Target: phosphoesterase from an Oscillospiraceae bacterium (the sequence may be one domain of it).
Target sequence: MCDQQEKGDSMKILVVSDTHRHIEKMHLAAELEKPDMILHLGDHDSDAIELARRMPNIDICYVKGNCDAFSDSALSYCCTFDGVTIFAAHGHKYQVKSGLLSFGYAAMEQGAQVALFGHTHVPFCQKRGEMWLMNPGTCGSYRASYGIVEIQNGSVSCRVVEGNL
Starting binder, a nanobody and the first baseline: QVQLQESGGGLVQAGGSLRLSCAASGSVTSIDSMGWYRQAPGKQREFVAISNRYGTIYAGSVKGRFTISRDNAKNTVYLQMNSLEPEDTAVYYCNVRVGAVHYWGQGTQVTVSA

In silico complex, binder last:
Amino acid sequence: MCDQQEKGDSMKILVVSDTHRHIEKMHLAAELEKPDMILHLGDHDSDAIELARRMPNIDICYVKGNCDAFSDSALSYCCTFDGVTIFAAHGHKYQVKSGLLSFGYAAMEQGAQVALFGHTHVPFCQKRGEMWLMNPGTCGSYRASYGIVEIQNGSVSCRVVEGNL
Amino acid sequence: QVQLQESGGGLVQAGGSLRLSCAASGSVTSIDSMGWYRQAPGKQREFVAISNRYGTIYAGSVKGRFTISRDNAKNTVYLQMNSLEPEDTAVYYCNVRVGAVHYWGQGTQVTVSA
Repeated sequence: MCDQQEKGDSMKILVVSDTHRHIEKMHLAAELEKPDMILHLGDHDSDAIELARRMPNIDICYVKGNCDAFSDSALSYCCTFDGVTIFAAHGHKYQVKSGLLSFGYAAMEQGAQVALFGHTHVPFCQKRGEMWLMNPGTCGSYRASYGIVEIQNGSVSCRVVEGNL
Repeated sequence: QVQLQESGGGLVQAGGSLRLSCAASGSVTSIDSMGWYRQAPGKQREFVAISNRYGTIYAGSVKGRFTISRDNAKNTVYLQMNSLEPEDTAVYYCNVRVGAVHYWGQGTQVTVSA
């Protein structure tokens, strides 16, 4: 009897940010992780557009960062996957370099279980109460990092991967 | 530029079935994925199903009840919805991705009465 792997049993999301015109490490991360989707948190959303050209078989969504001058992209992303609501923004509008209070409130107002941000270039992954807060760091040229969100049967885990690129 | 036309929504009793359709037209030579999302009043947009070149991905809450399919010659995606429950009540949106660009339909209302 062949194994059946149901695609609805888990969802794996690759989270990248602050790529600043570098595509290669995102591409490698996607090849290594084989995610169901990629969420790019800005700076630059044009890097997500180029990645989509190179990897058309992986679904990609993205938000506008503070350096995305001509982007029509939304400033935030919010979607529910199997009861897990993800709120994501680049973070510049929430002053995330000065603390996470404002960003955390915005995510809580959306009912998020996962709040994703960028902008600081500093990997961060912490569960505060019932909500994960994660910054994937920069997936640019040097010391690249990325985030992974896994959702299975209403449960969620978040992690940052450093030093693998 | 891609235009989307959705159809097939309506009112149905619990346990019933509906089939949604979404036809894409315009610059459709390289559609990378087609899928469905839904949004109930006062709730966030929720992923339902996507069909891409690797296959299909379903939300756990609809697996076994809903079936996504595509007719690539017509650039049309379908959602067969069986065993409908009141919790399936929402506006259903078609999503089409070309490269990094996502196109959204106007939405079609599905209402499942107890």
Each chain is numbered sequentially as shown. The structures are modelled, and each effect on binding is a computed judgement, drawn from how a structure prediction model scores the interface; nothing here is measured.

### Mutant 1: R97Y

Problem: Arg97 sits in CDR3 of the binder. The swap R97Y trades its long, positively charged side chain for an aromatic ring. How does the mutant compare with the baseline?

Solution: It scores far below, so Arg97 stays. In the baseline, Arg97 lies against the target's Asp59 and forms a salt bridge with it, while its side chain also hydrogen-bonds to the backbone of the target's Pro56. The model cannot place Tyr97 with confidence, so no new contacts can be read. A likely reason is charge: tyrosine has none to offer Asp59.

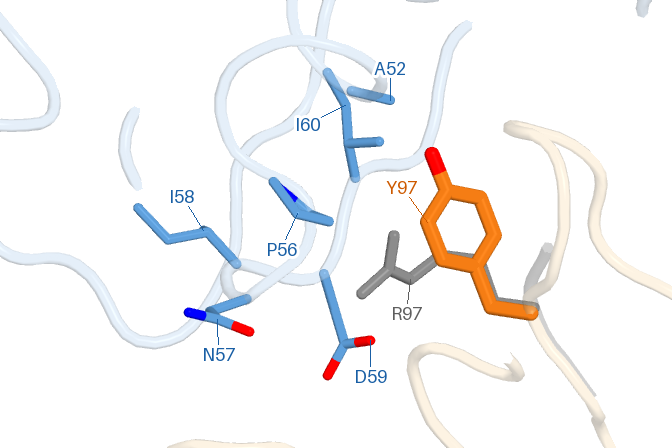
Close-up of R97Y by the target's Pro56, Ile58 and Asp59, with the old side chain in gray, the new one in orange and the target's residues in blue. Each close-up shows one of several predicted models, with close polar atoms joined by dashes; the text counts only contacts that most of the models share.

### Mutant 2: D32S

Problem: Asp32 belongs to CDR1. D32S replaces an acidic side chain with a smaller, neutral one that is still polar. Does the interface tolerate it?

Solution: Not in the model: the mutant scores far below the baseline, and Asp32 is kept. Asp32 rests against the target's Pro56, its one listed contact. Ser32 has no reliable predicted placement. Losing contact with a single proline seems too little to account for so large a drop, so the cause remains open.

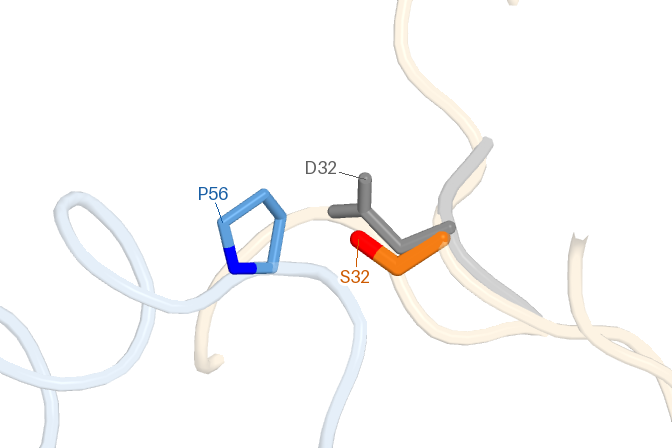
Close-up of D32S beside the target's Pro56.

### Mutant 3: A59E

Problem: Ala59 is at the end of CDR2. A59E puts a longer, negatively charged side chain there. What happens to the score?

Solution: It comes out level with the baseline, and the swap is not carried forward. Ala59 only grazes the target's Asp82. In the mutant the whole binder settles into a different pose, where Glu59 lies against the target's Ala74. An acid near Asp82 might be repelled, which could favor the shift, but the equal scores give no reason to prefer either residue.

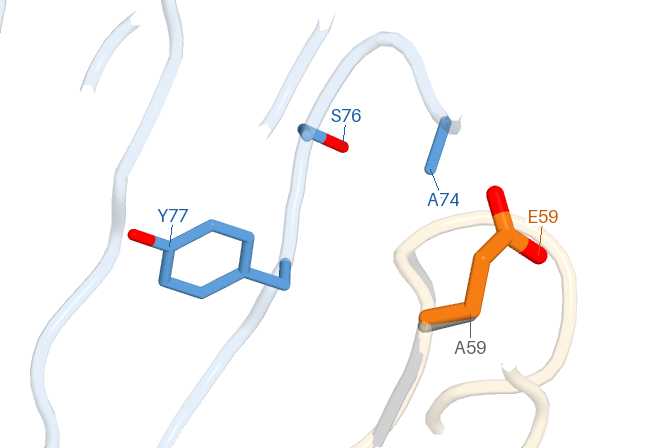
Close-up of A59E in the new pose, near the target's Ala74, Ser76 and Tyr77.

### Mutant 4: D32Y/A100F

Problem: Two swaps arrive together. D32Y places an aromatic ring in CDR1, and A100F turns a small CDR3 residue into a bulky one. Does the added aromatic surface help?

Solution: The double mutant scores far below the baseline, which stays unchanged. Before the swaps, Asp32 touches the target's Pro56, and Ala100 nestles against its Ile49 and Tyr62. Neither new side chain gets a confident position. Phe100 may simply be too large for the space alanine fills, though the pair cannot show which swap does the harm.

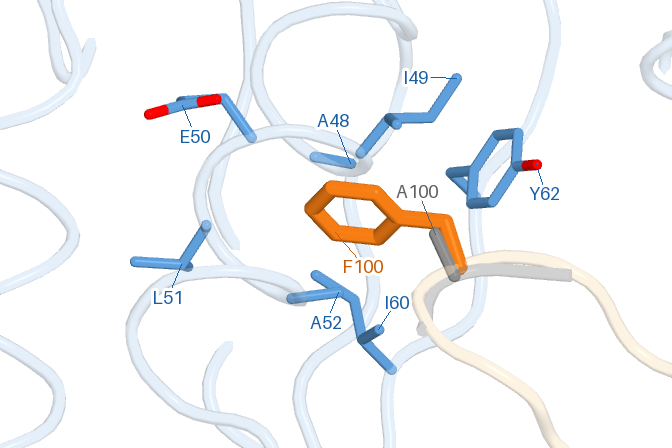
Close-up of A100F near the target's Ile49, Ala52 and Tyr62.

### Mutant 5: R53S

Problem: Arg53 is in CDR2. R53S removes its charge and most of its length, leaving a small hydroxyl side chain. Is that a loss?

Solution: The mutant scores above the baseline, and Ser53 is carried forward. Arg53 lies against the target's Asn57; Ser53 hydrogen-bonds to that same residue. A short polar side chain plausibly suits a polar neighbor at close range. The gain comes even though Asp32 loses its contact with Pro56, so that contact alone is not decisive.

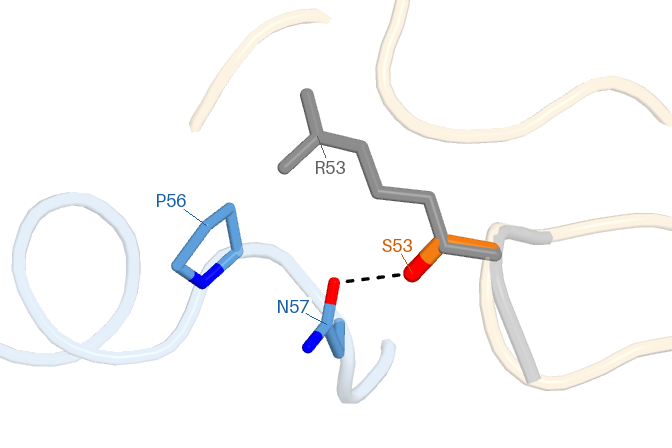
Close-up of R53S near the target's Pro56 and Asn57.

### Mutant 6: R97F/H102P

Problem: Both swaps fall in CDR3. R97F exchanges a charged side chain for a greasy ring, and H102P exchanges histidine for proline. Can the loop still do its work?

Solution: The prediction says no, with a score far below the baseline; both original residues remain. Arg97 holds Asp59 by a salt bridge and the backbone of Pro56 by a hydrogen bond. The side chain of His102 hydrogen-bonds to the backbone of the target's Ile60 and lies against Cys61. Neither replacement is placed confidently. Neither side chain can form the polar bonds of the one it replaces, but the two effects cannot be separated.

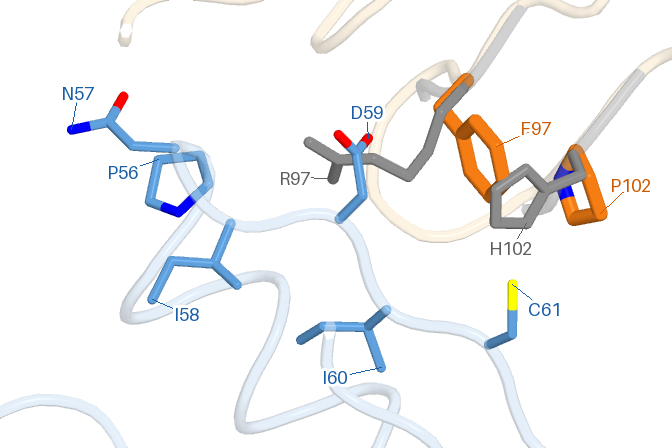
Close-up of R97F/H102P near the target's Pro56, Asp59, Ile60 and Cys61.

### Mutant 7: Y58R

Problem: Tyr58, in CDR2, has no steady contact with the target. Y58R gives this position a long, positively charged side chain. Does it find a partner?

Solution: It does, and the mutant scores above the baseline, so Arg58 joins Ser53 in the new one. Arg58 forms a salt bridge with the target's Glu6. The simplest inference is that opposite charges now meet where the tyrosine was idle.

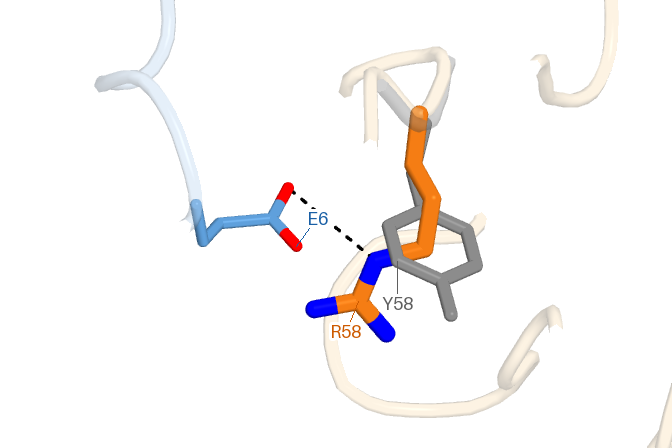
Close-up of Y58R beside the target's Glu6.

### Mutant 8: R58V/R97K

Problem: R58V replaces the new CDR2 arginine with a short, greasy side chain, while R97K keeps a positive charge in CDR3 but changes the group that carries it. Is charge at position 97 enough?

Solution: The pair scores far below the baseline, and neither swap is kept. Val58 has no steady contact, so the salt bridge to Glu6 is gone. Arg97 in this baseline bonds to the backbone of both Pro56 and Ile58 as well as to Asp59; Lys97 keeps only the bond to Pro56. His102 gains a hydrogen bond to Asp59, which does not rescue the score. Lysine's single amine can form fewer hydrogen bonds than arginine's larger head group, a plausible handicap, although R58V shares the blame to an unknown degree.

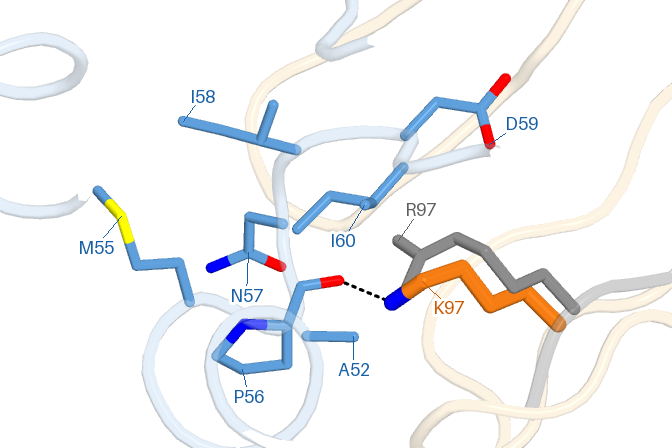
Close-up of R97K near the target's Pro56, Ile58 and Asp59.

### Mutant 9: G99Q

Problem: Gly99 is a CDR3 residue without a side chain. G99Q adds a long polar one. Is there room for it, and use?

Solution: The mutant scores far below the baseline, so glycine stays. Gly99 makes only slight contact with the target's Ala52 and Ile60, and Gln99 just grazes the target's Arg53. These small changes do not explain the size of the drop. Crowding by the added bulk is a possibility, not a demonstrated cause.

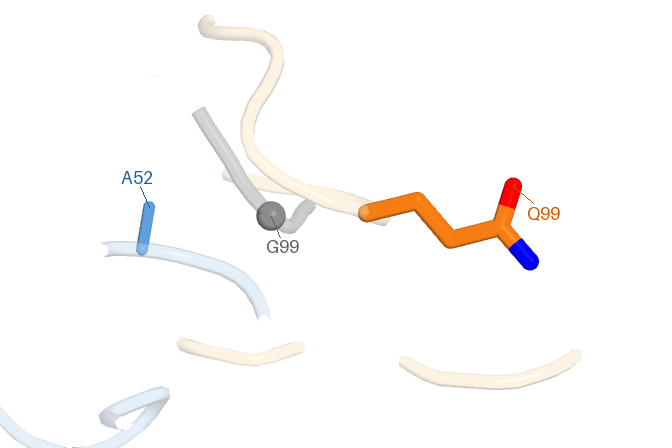
Close-up of G99Q near the target's Ala52.

### Mutant 10: R97N

Problem: R97N, in CDR3, swaps arginine for a shorter side chain that is polar but uncharged. Can polarity alone stand in?

Solution: The score falls far below the baseline, and Arg97 is retained. Its salt bridge with Asp59 and its bonds to the backbone of Pro56 and Ile58 all disappear. The binder takes up a different pose, with Asn97 against the target's Thr80. Asparagine has no charge with which to hold Asp59, which may be why the original arrangement is lost.

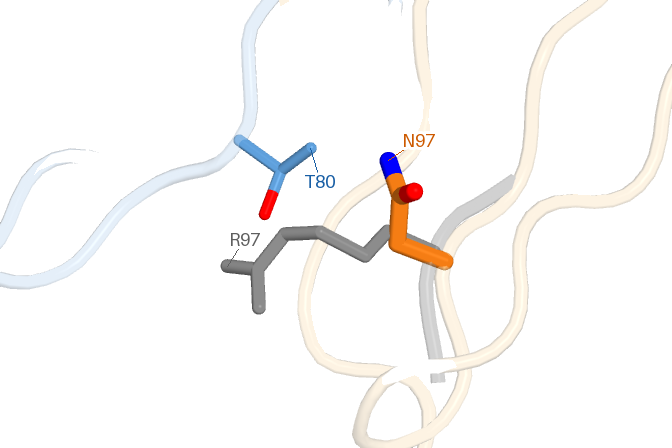
Close-up of R97N in the new pose, beside the target's Thr80.

### Mutant 11: Y54R/G55S

Problem: Two neighbors in CDR2 change at once. Y54R replaces an aromatic ring with a charged chain, and G55S adds a small hydroxyl group. What does the pair do?

Solution: The mutant scores above the baseline, and both swaps are carried forward. Arg54 lies against the target's Asn57, just as Tyr54 does. Ser55 lightly touches Gln4 and Gln5, where Gly55 reaches only Gln5. The binder's Asn52 also gains contact with Asn57. More polar contact with a polar stretch of the target is a reasonable explanation, but this mutant alone cannot divide the credit.

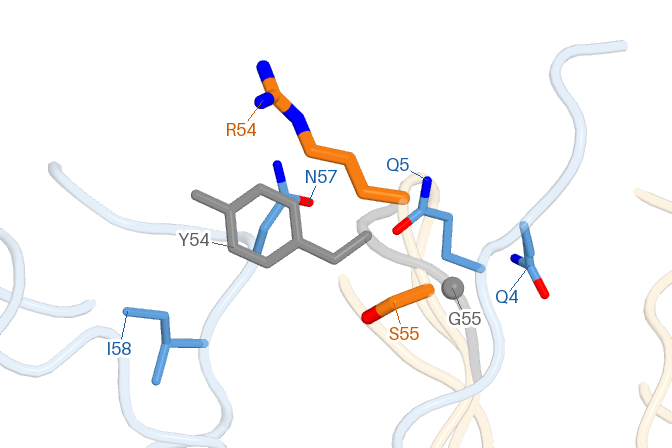
Close-up of Y54R/G55S near the target's Gln4, Gln5 and Asn57.

### Mutant 12: S55G/R97K

Problem: S55G restores the CDR2 glycine, and R97K again puts lysine in CDR3. How does this combination fare?

Solution: It scores far below the baseline, which keeps Ser55 and Arg97. Gly55 has no steady contact, and Asn52 loses its hold on Asn57. Lys97 makes only faint contact with Pro56, Ile58, Asp59 and Ile60, in place of arginine's salt bridge and hydrogen bonds. A new hydrogen bond from the backbone of Ala100 to Tyr62 does not make up for this. As before, a positive charge at 97 appears insufficient by itself, though lysine is again tested in company.

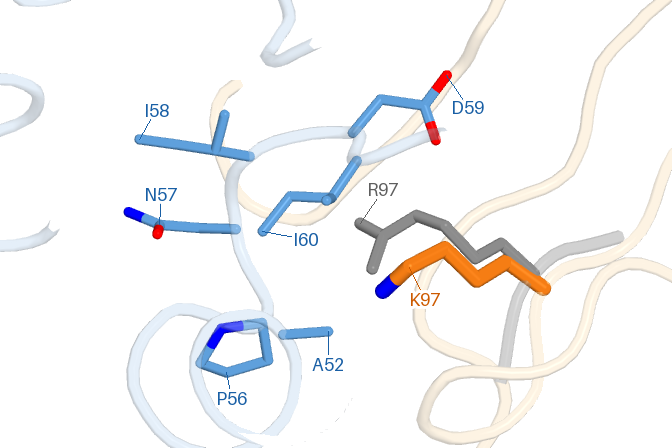
Close-up of R97K near the target's Pro56, Ile58, Asp59 and Ile60.

### Mutant 13: R54Y

Problem: R54Y returns CDR2 position 54 to tyrosine while Ser55 stays. What does this reveal about the earlier pair?

Solution: The mutant scores about level with the baseline, and Arg54 is kept. Tyr54 only skims Gln4, Gln5 and Asn57. Elsewhere, Ile57 gains contact with the target's Lys7 and Asp32 loses Pro56. Since this mutant differs from the baseline before Y54R/G55S only by G55S, the comparison suggests that Ser55 accounts for most of that gain and that either residue serves at 54.

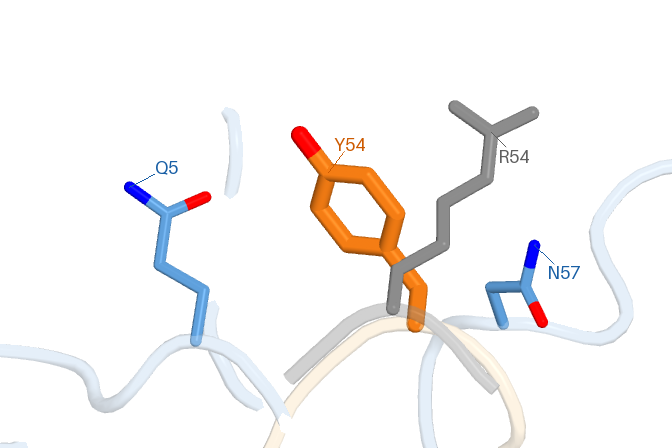
Close-up of R54Y near the target's Gln5 and Asn57.

### Mutant 14: S55K/R97E

Problem: S55K lengthens a CDR2 side chain and gives it a positive charge; R97E reverses the charge in CDR3. What should a reader expect?

Solution: The score lands far below the baseline, and neither swap is kept. Ser55 had its light touches on Gln4 and Gln5, and Arg97 its salt bridge with Asp59. Neither new side chain is placed with confidence. Glutamate and Asp59 carry the same charge and should repel, a likely contributor, while the effect of Lys55 remains unknown.

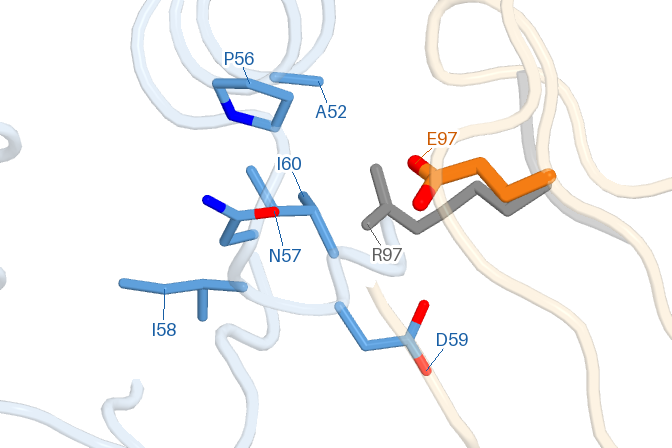
Close-up of R97E near the target's Pro56, Ile58 and Asp59.

### Mutant 15: R97G/G99N

Problem: In CDR3, R97G deletes a side chain and G99N adds one two positions later. Can the loop absorb the exchange?

Solution: The double mutant scores far below the baseline, so both residues stay. Gly97 has no side chain to replace arginine's bonds to Asp59, Pro56 and Ile58. Gly99 had only a faint touch on Ala52, and neither new residue has a dependable position. The missing charge is a sufficient suspect, but the share owed to Asn99 is unresolved.

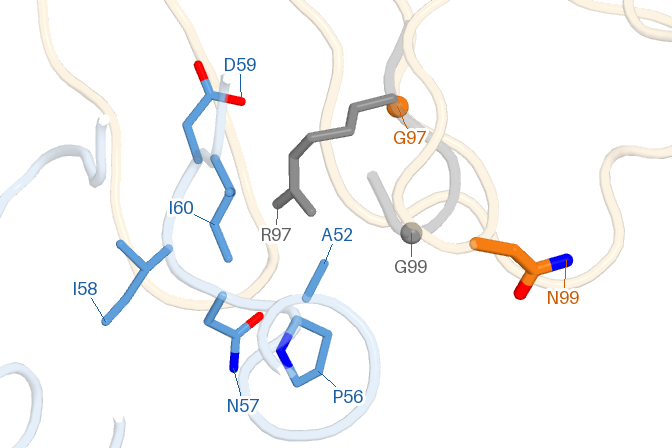
Close-up of R97G/G99N near the target's Ala52, Pro56 and Asp59.

### The design that results

The best design is the Y54R/G55S mutant, which also carries R53S and Y58R. It scores far above the starting binder.
Final sequence: QVQLQESGGGLVQAGGSLRLSCAASGSVTSIDSMGWYRQAPGKQREFVAISNSRSTIRAGSVKGRFTISRDNAKNTVYLQMNSLEPEDTAVYYCNVRVGAVHYWGQGTQVTVSA

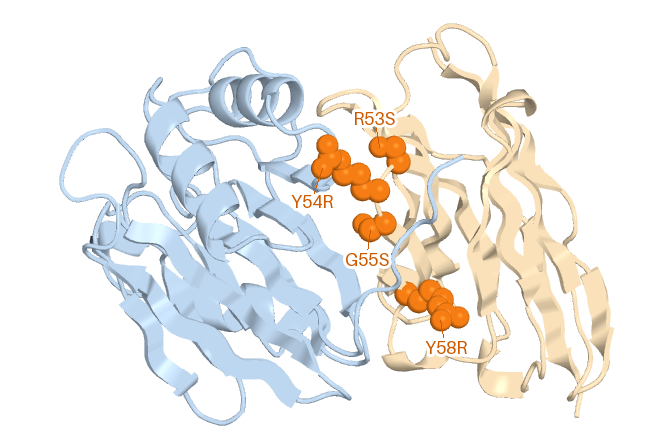
The whole final complex, with the target in pale blue, the binder in pale orange and the side chains that differ from the start as orange spheres.

### What this target wants from a binder

The predictions favor an arginine at position 97 above all. It meets Asp59 and the nearby backbone, and every replacement scores far below: tyrosine and asparagine alone, and phenylalanine, lysine, glutamate and glycine alongside other swaps. Neutral or acidic side chains are best avoided there, and lysine looks like a poor substitute.

They also favor keeping Asp32 and Gly99, since D32S and G99Q each fail alone, though the contacts do not say why. Small Ala100 and hydrogen-bonding His102 look worth preserving, but their replacements are tested only in pairs.

CDR2 offers more freedom. Small polar serines suit positions 53 and 55, near Asn57 and the glutamines at 4 and 5, and a positive charge at 58 suits Glu6. Position 54 accepts arginine or tyrosine about equally, and position 59 tolerates glutamate, but with a changed pose.

The framework contributes too: Phe47 lies against Met11 and Phe81, and Lys63 forms a salt bridge with Asp9. No swap tests these positions, so their importance is only suggested by the modelled contacts. The broad lesson is to match charge with charge at Asp59 and Glu6, keep side chains small and polar near Asn57, and be wary of adding bulk to CDR3.